Interviewer: The target is a plasmid stabilization protein from Cyanophyceae.

Target sequence: MQVEFRKTFKQDLRDIKDRKVLERIRAAIEEVENASSLLSVANVKSIQGHVGYYRIRIGDFRLGLYLDKSVVAFVRVLHRKEMYRYFP

Starting nanobody, numbered sequentially like the target: QVQLQESGGGLVQAGGSLRLSCAASGRSISDDDMGWFRQAPGKEREFVAAIDSDGSSTNYADSVKGRFTISRDNAKNTVYLQMNSLKPEDTAVYYCAAGIWAGEYFFPAYWGQGTQVTVSS

Here is the predicted structure of the unmutated complex.
């Protein structure tokens, strides 16, 4: 699937200092790029009440996604405590 | 959606110079971090250089520091790689990428088609 990155995702990534977390994020992005559907990606769930919005679990972090047709926007990457306060 | 097209590759003698260009189309890349990568036969694709969206920061692989210079012209929607003092080990297909540069990691979203660089001894 095609991916794109929102400015908010860039800002969130630059705040992450843990190298293991960053590498797992990179691997998750590659898995999405190689997938034929978002629901086939490991640790993906839809966000209840928000059509087109998904999250991927990476340890204590969450990737916030928006699916528009066949393009997956990476919108946020936040600690699980902050995720639903700021995403969608 | 952005499409990236590299140009400027070719055959050059060791010690020579080449300038690669990466032209973007479909949208402006002025908000993207840009990178160059290369892949030699039988090897993994490796990082070469990155440049921040406004051109204020750059980073280079140790193997190319002092020889290669990344630059960008956002008005022309284009990124460049000036390659000087070329060595046979620089022989590879060179790829342009658009994405996010954060810390020591580049997170690519879009790739170019690649341009062959061959350095003869």
């Amino acid at each position: 699937m095609q991916v794109e990155f929102r400015k908010t995702f860039k800002q969130d990534l630059r705040d992450i200092k843990d190298r293991k977390v960053l590498e797992r994020i990179r691997a998750a992005i590659e898995e999405v790029e190689n997938a034929s559907s978002l629901l086939s990606v490991a640790n993906v769930k839809s966000i209840q009440g928000h059509v087109g919005y998904y999250r991927i679990r990476i340890g204590d972090f969450r990737l916030g996604l928006y699916l528009d047709k066949s393009v997956v926007a990476f919108v946020r990457v936040l600690h699980r405590k902050e995720m639903y306060r700021y995403f969608p | 959606q952005v499409q990236l097209q590299e140009s400027g590759g070719g055959l050059v003698q060791a010690g020579g110079s080449l300038r690669l260009s990466c032209a973007a189309s479909g949208r402006s890349i002025s908000d993207d971090d840009m990178g160059w990568f290369r892949q030699a036969p039988g090897k993994e694709r490796e990082f070469v250089a990155a440049i921040d969206s406004d051109g204020s920061s750059t980073n280079y692989a140790d193997s190319v520091k002092g020889r290669f210079t990344i630059s960008r012209d956002n008005a022309k929607n284009t990124v460049y790689l000036q390659m000087n003092s070329l060595k046979p080990e620089d022989t590879a297909v060179y790829y342009c990428a658009a994405g996010i540069w954060a810390g020591e990691y580049f997170f690519p979203a879009y790739w170019g088609q690649g341009t062959q660089v061959t350095v003869s001894s």

Every structure and outcome here is a computed prediction, with no experimental check behind it. What happens with A109V, in the binder's CDR3?

Designer: Predicted affinity falls sharply. Valine rests against the target's Phe5, as alanine does, but the binder shifts. Its Asp31 and Asp33 lose salt bridges to the target's Lys7 and Lys10, respectively. There may be too little room for a branched side chain here.

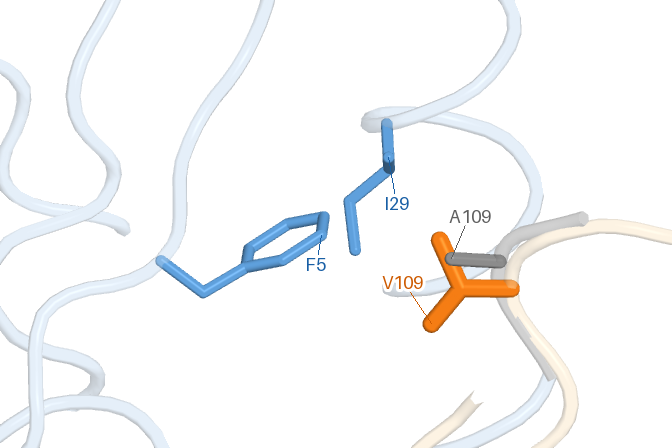
A109V beside the target's Phe5 and Ile29, with the old binder laid onto the new pose; the old side chain is gray, the new one orange and target residues blue. Each close-up shows one of several predicted models, with close polar atoms joined by dashes; only those that persist from model to model count as bonds in the text.

Interviewer: What about F107I, in the same loop?

Designer: It brings a large fall in predicted affinity. The binder's Phe107 lies against the target's Phe5, Leu13, Leu22, Ile25, Arg26 and Ile29, a mostly hydrophobic patch spanning a strand and helices. With isoleucine, no reliable binding pose emerges. The broad ring probably fills this patch in a way the smaller side chain cannot.

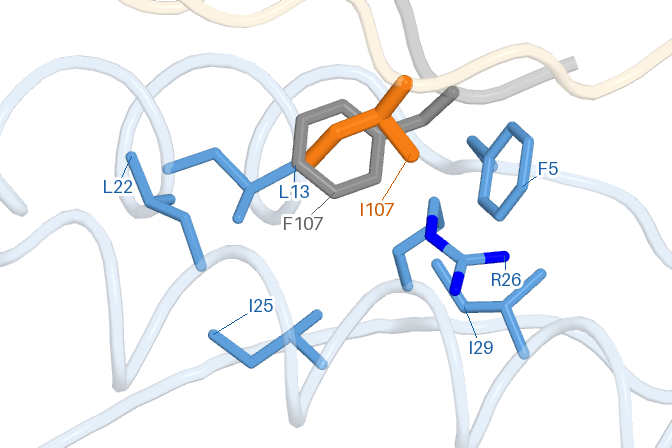
F107I with the target's Phe5, Leu13, Leu22, Ile25, Arg26 and Ile29.

Interviewer: And S28T, in CDR1?

Designer: Predicted affinity rises, and this variant becomes the current lead. Neither serine nor threonine touches the target consistently, and the binder's Glu104 stops packing against the target's Arg19. The contacts don't explain the gain.

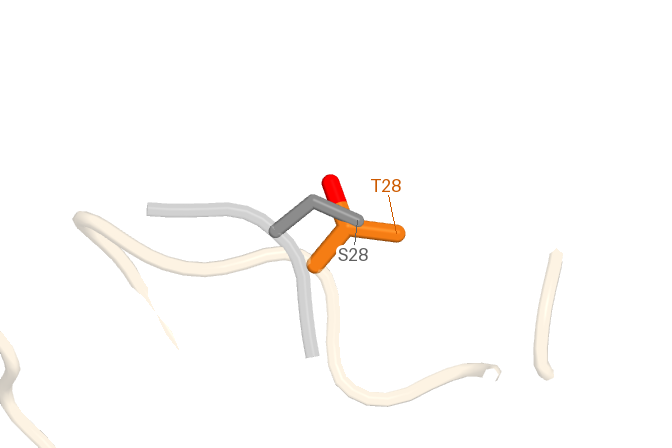
S28T, with no target residue near enough to draw.

Interviewer: With Thr28 in the binder, what does W101L do in CDR3?

Designer: Predicted affinity is essentially unchanged, so the current lead stays. This position hydrogen-bonds to the target's Arg14 through its backbone, which leucine does too. The binder's Ala109 and Tyr110 lose their contacts with the target's Gln2, at no evident cost. The tryptophan ring seems dispensable.

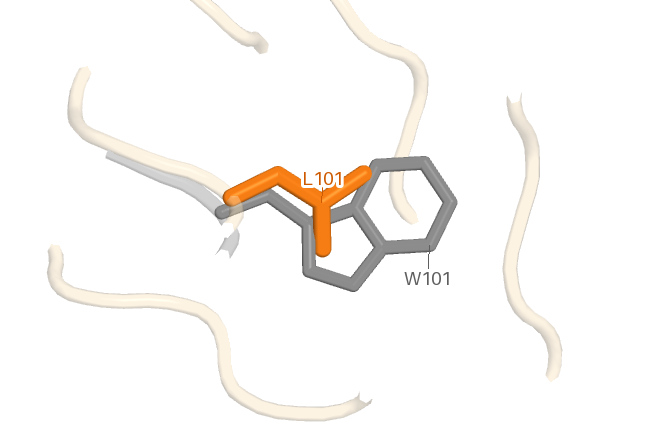
W101L, with no target residue close enough to show.

Interviewer: How does A102M, next door, fare?

Designer: It lowers predicted affinity. The binder's Ala102 sits against the target's helical Leu13 and Arg14, and methionine extends that contact to Leu22. But the target's Arg14 loses both its salt bridge to the binder's Asp33 and its hydrogen bond to the binder's Trp101. The added bulk may disturb this polar network.

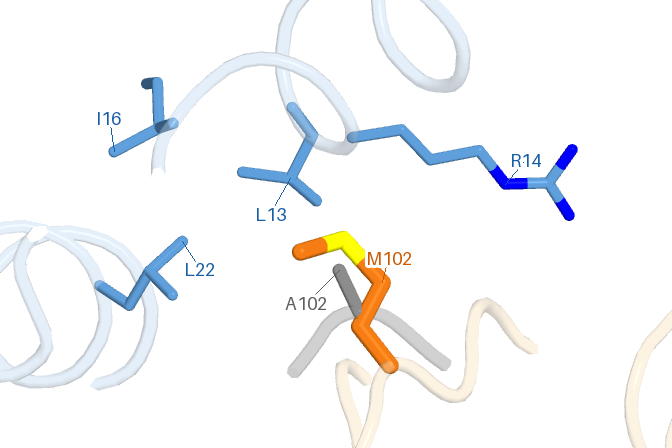
A102M among the target's Leu13, Arg14, Ile16 and Leu22.

Interviewer: And A102S at the same position?

Designer: Predicted affinity falls. Serine only grazes the target's Leu13, Arg14 and Leu22, and its hydroxyl is probably a poor match for the leucines. Taken with methionine, this suggests the spot suits something both small and nonpolar.

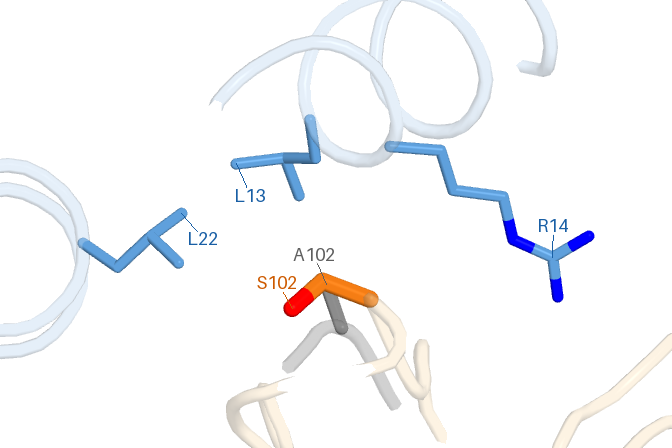
A102S near the target's Leu13, Arg14 and Leu22.

Interviewer: What comes of G99S, earlier in CDR3?

Designer: A steep fall in predicted affinity. The binder's Gly99 just brushes the target's Phe5, yet the serine variant has no dependable pose. Glycine takes little space and allows unusual backbone angles, and the loop may need either property.

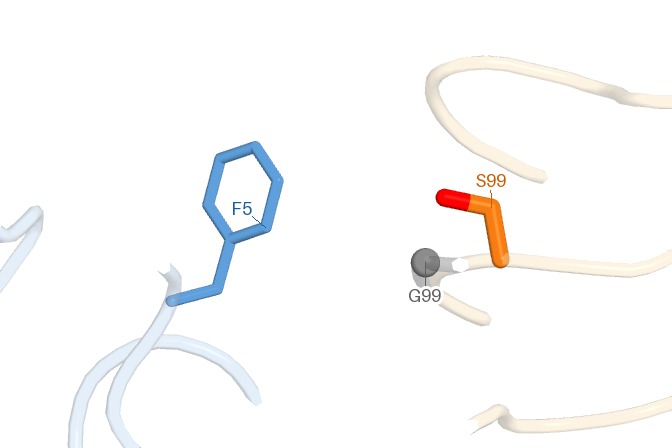
G99S beside the target's Phe5.

Interviewer: What does A109R do?

Designer: Predicted affinity falls a long way. Arginine keeps the contact with the target's Phe5, reaches Ile29 and forms a salt bridge with Glu33, but alanine's backbone hydrogen bond to the target's Gln2 is gone. The pose moves, and the binder's Asp31 and Asp33 lose salt bridges to the target's Lys7 and Arg14. As with valine, a larger residue seems to push the binder out of place.

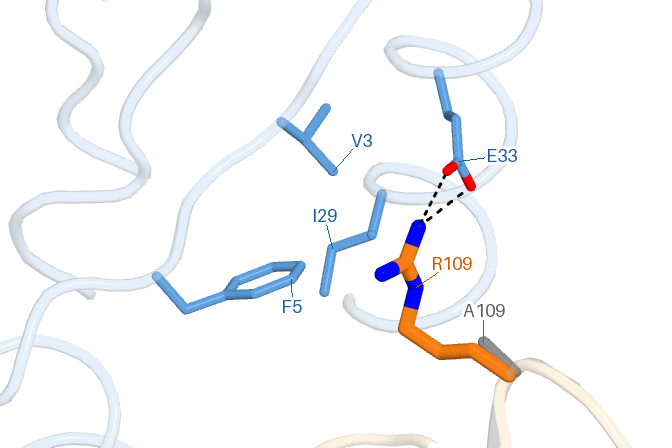
A109R with the target's Val3, Phe5, Ile29 and Glu33, the old binder laid onto the new pose.

Interviewer: What about D33Y in CDR1 together with I100V in CDR3?

Designer: The pair lowers predicted affinity. The binder's Asp33 forms salt bridges with the target's Lys10 and Arg14, whereas uncharged tyrosine finds no lasting contact. The binder's Ile100 packs against the target's Phe5, Phe9, Lys10 and Leu13, and the shorter valine keeps only Phe5 and Lys10. Either loss could matter, and this variant can't separate them.

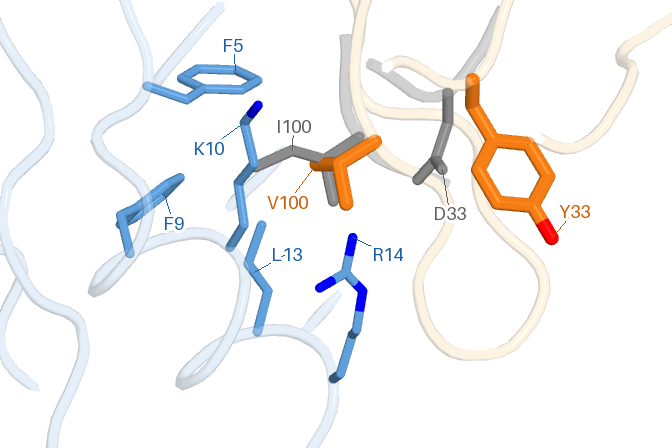
D33Y and I100V with the target's Phe5, Phe9, Lys10, Leu13 and Arg14.

Interviewer: And I100T alone?

Designer: Predicted affinity falls. Like valine, threonine loses the target's Phe9 and Leu13, though it adds a hydrogen bond to Arg14. The target's Lys10 also loses its salt bridge to the binder's Asp33 and lies near the binder's Arg27, a like charge. Isoleucine's longer hydrophobic reach probably helps seat this region.

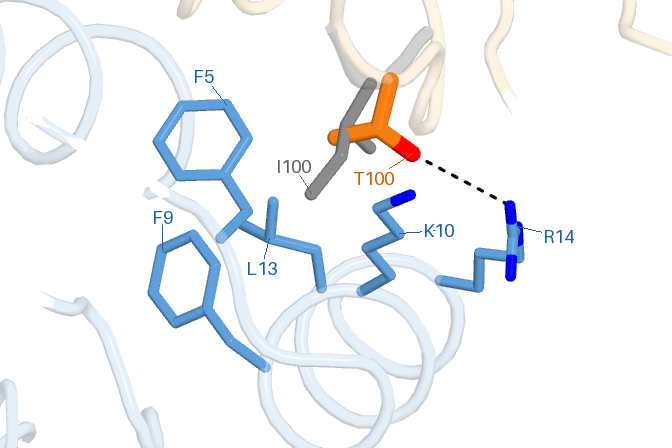
I100T with the target's Phe5, Phe9, Lys10, Leu13 and Arg14.

Interviewer: How does P108M, in CDR3, turn out?

Designer: Predicted affinity falls heavily. The binder's Pro108 only skims the target's Val3, Phe5 and Glu33, while methionine presses against Phe5, Ile29 and Glu33. Meanwhile the binder's Ile100 loses the target's Phe9 and Leu13. The long side chain appears to gain its contacts at the expense of better ones.

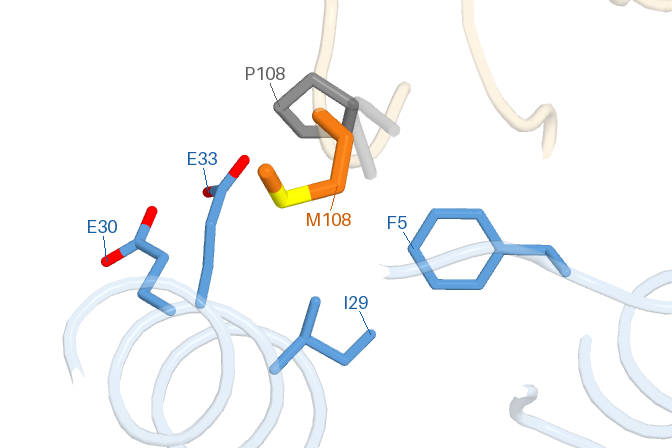
P108M against the target's Phe5, Ile29, Glu30 and Glu33.

Interviewer: What happens with F107L?

Designer: The fall in predicted affinity is large. Leucine holds on to the target's Leu13, Ile25 and Arg26, but loses Phe5, Leu22 and Ile29. The binder's Asp33 and Trp101 also let go of the target's Arg14. Given the isoleucine result, hydrophobicity alone seems insufficient, and the ring's size and shape likely count.

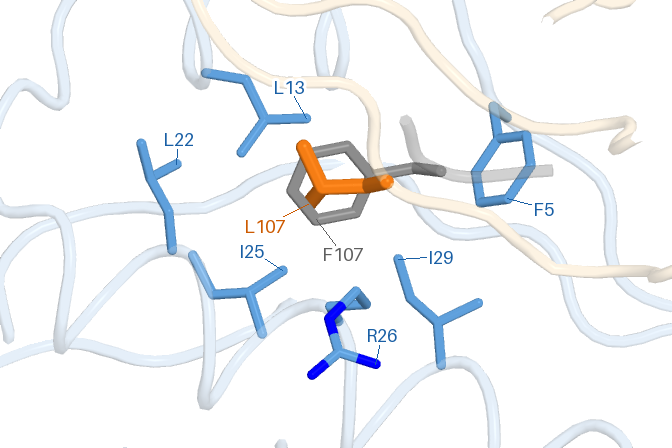
F107L with the target's Phe5, Leu13, Leu22, Ile25, Arg26 and Ile29.

Interviewer: And Y105W, also in CDR3?

Designer: Predicted affinity falls. The binder's Tyr105 lies along a target helix, touching Arg19, Leu22, Glu23 and Arg26. Tryptophan keeps all but Arg19, so the larger ring may fit this surface less well.

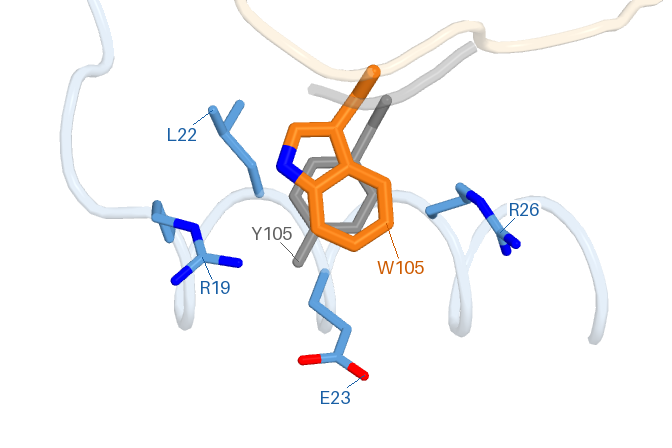
Y105W alongside the target's Arg19, Leu22, Glu23 and Arg26.

Interviewer: What does P108T do?

Designer: It raises predicted affinity and joins S28T in the current lead. Like proline, threonine only lightly touches the target's Val3, Phe5 and Glu33, now brushing Ile29 as well. Such faint contacts don't account for the rise. A compact residue may relax the backbone without the crowding methionine seems to cause.

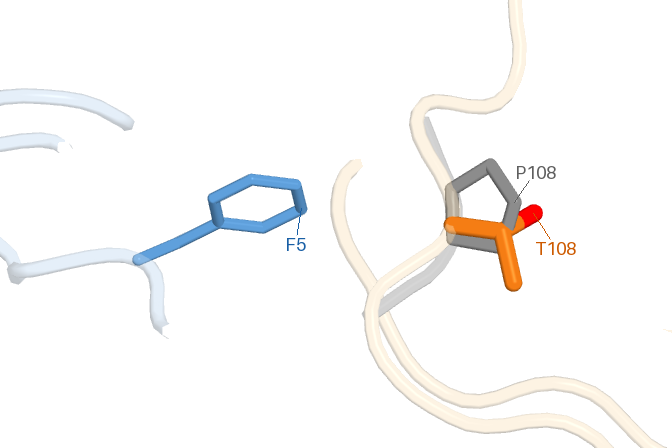
P108T near the target's Phe5.

Interviewer: With Thr108 in the binder, how does F107L fare?

Designer: Predicted affinity again falls steeply. Where phenylalanine packs across the patch, leucine merely grazes the target's Leu13, Leu22, Arg26 and Ile29. The binder's Glu104 also loses its salt bridge to the target's Arg19. The preference for the ring holds with either neighbor.

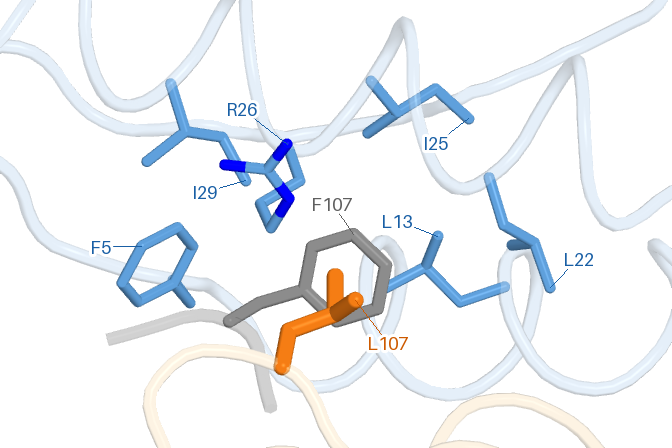
F107L in the Thr108 binder, with the target's Phe5, Leu13, Leu22, Ile25, Arg26 and Ile29.

Interviewer: What about E104D and Y105L together, in CDR3?

Designer: Predicted affinity rises, and both edits enter the current lead. The shorter aspartate gives up glutamate's salt bridge to the target's Arg19 and hardly reaches that residue. Leucine packs against the target's Arg19, Leu22 and Glu23, just as tyrosine does in the preceding lead. Neither that salt bridge nor an aromatic ring seems essential here, but the contacts don't explain the gain, and neither edit can be credited alone.

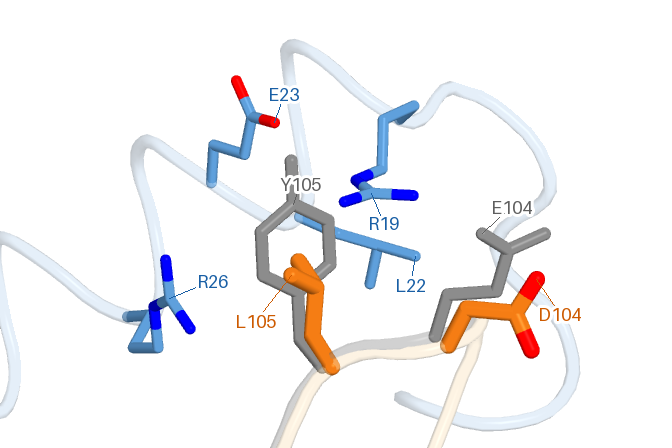
E104D and Y105L with the target's Arg19, Leu22, Glu23 and Arg26.

Interviewer: And F106Q, the next residue along?

Designer: Predicted affinity falls sharply. Both side chains make only glancing contact with the target's Arg26, but the interface changes elsewhere. The binder's Asp32 replaces Asp33 as partner to the target's Lys10, while the binder's Ile100 loses the target's Phe9 and its Trp101 loses the hydrogen bond to the target's Arg14. Phenylalanine may support the loop's shape from within the binder.

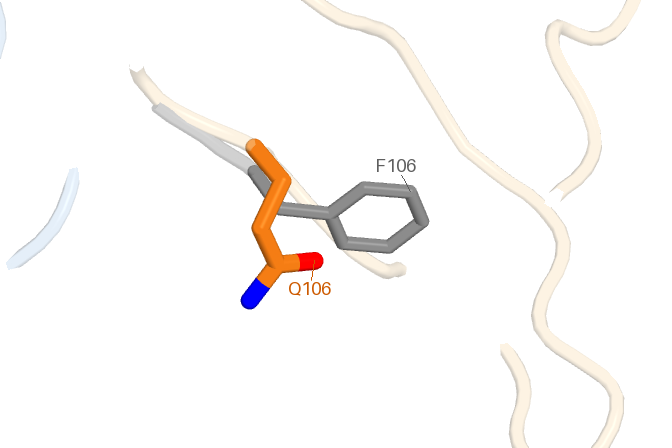
F106Q, with no target residue within drawing range.

Interviewer: Which design comes out best overall?

Designer: The one carrying S28T, E104D, Y105L and P108T. Its predicted affinity is far above the starting design's, and its interface is modelled with confidence.

Final sequence: QVQLQESGGGLVQAGGSLRLSCAASGRTISDDDMGWFRQAPGKEREFVAAIDSDGSSTNYADSVKGRFTISRDNAKNTVYLQMNSLKPEDTAVYYCAAGIWAGDLFFTAYWGQGTQVTVSS

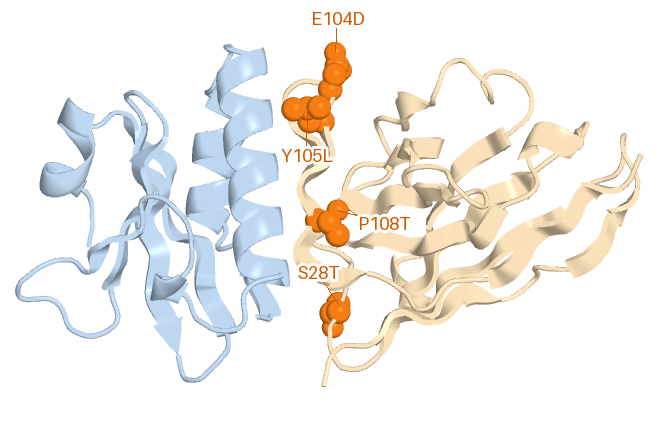
The whole final complex, with the target pale blue, the binder pale orange and side chains that differ from the start as orange spheres.

Interviewer: What does this target want from a binder?

Designer: The predictions favor hydrophobic CDR3 side chains covering the target's Phe5, Phe9, Leu13, Leu22, Ile25 and Ile29. In the binder, that means the broad ring of Phe107 and the reach of Ile100, with Leu105 lying along the adjoining helix. Beside this core, the favored designs pair the binder's acidic Asp33 with the target's Lys10 and Arg14, and the binder's backbone at positions 101 and 109 hydrogen-bonds to the target's Arg14 and Gln2.

They also favor small residues at the binder's Gly99, Ala102 and Ala109, a compact threonine at 108, and keeping Phe106 despite its minimal target contact. Threonine at 28 is preferred for reasons the contacts don't reveal. Avoid shrinking the main hydrophobic side chains, making positions 100, 102 or 106 polar, or adding bulk at 102, 108 or 109, where even new contacts come with lower predicted affinity.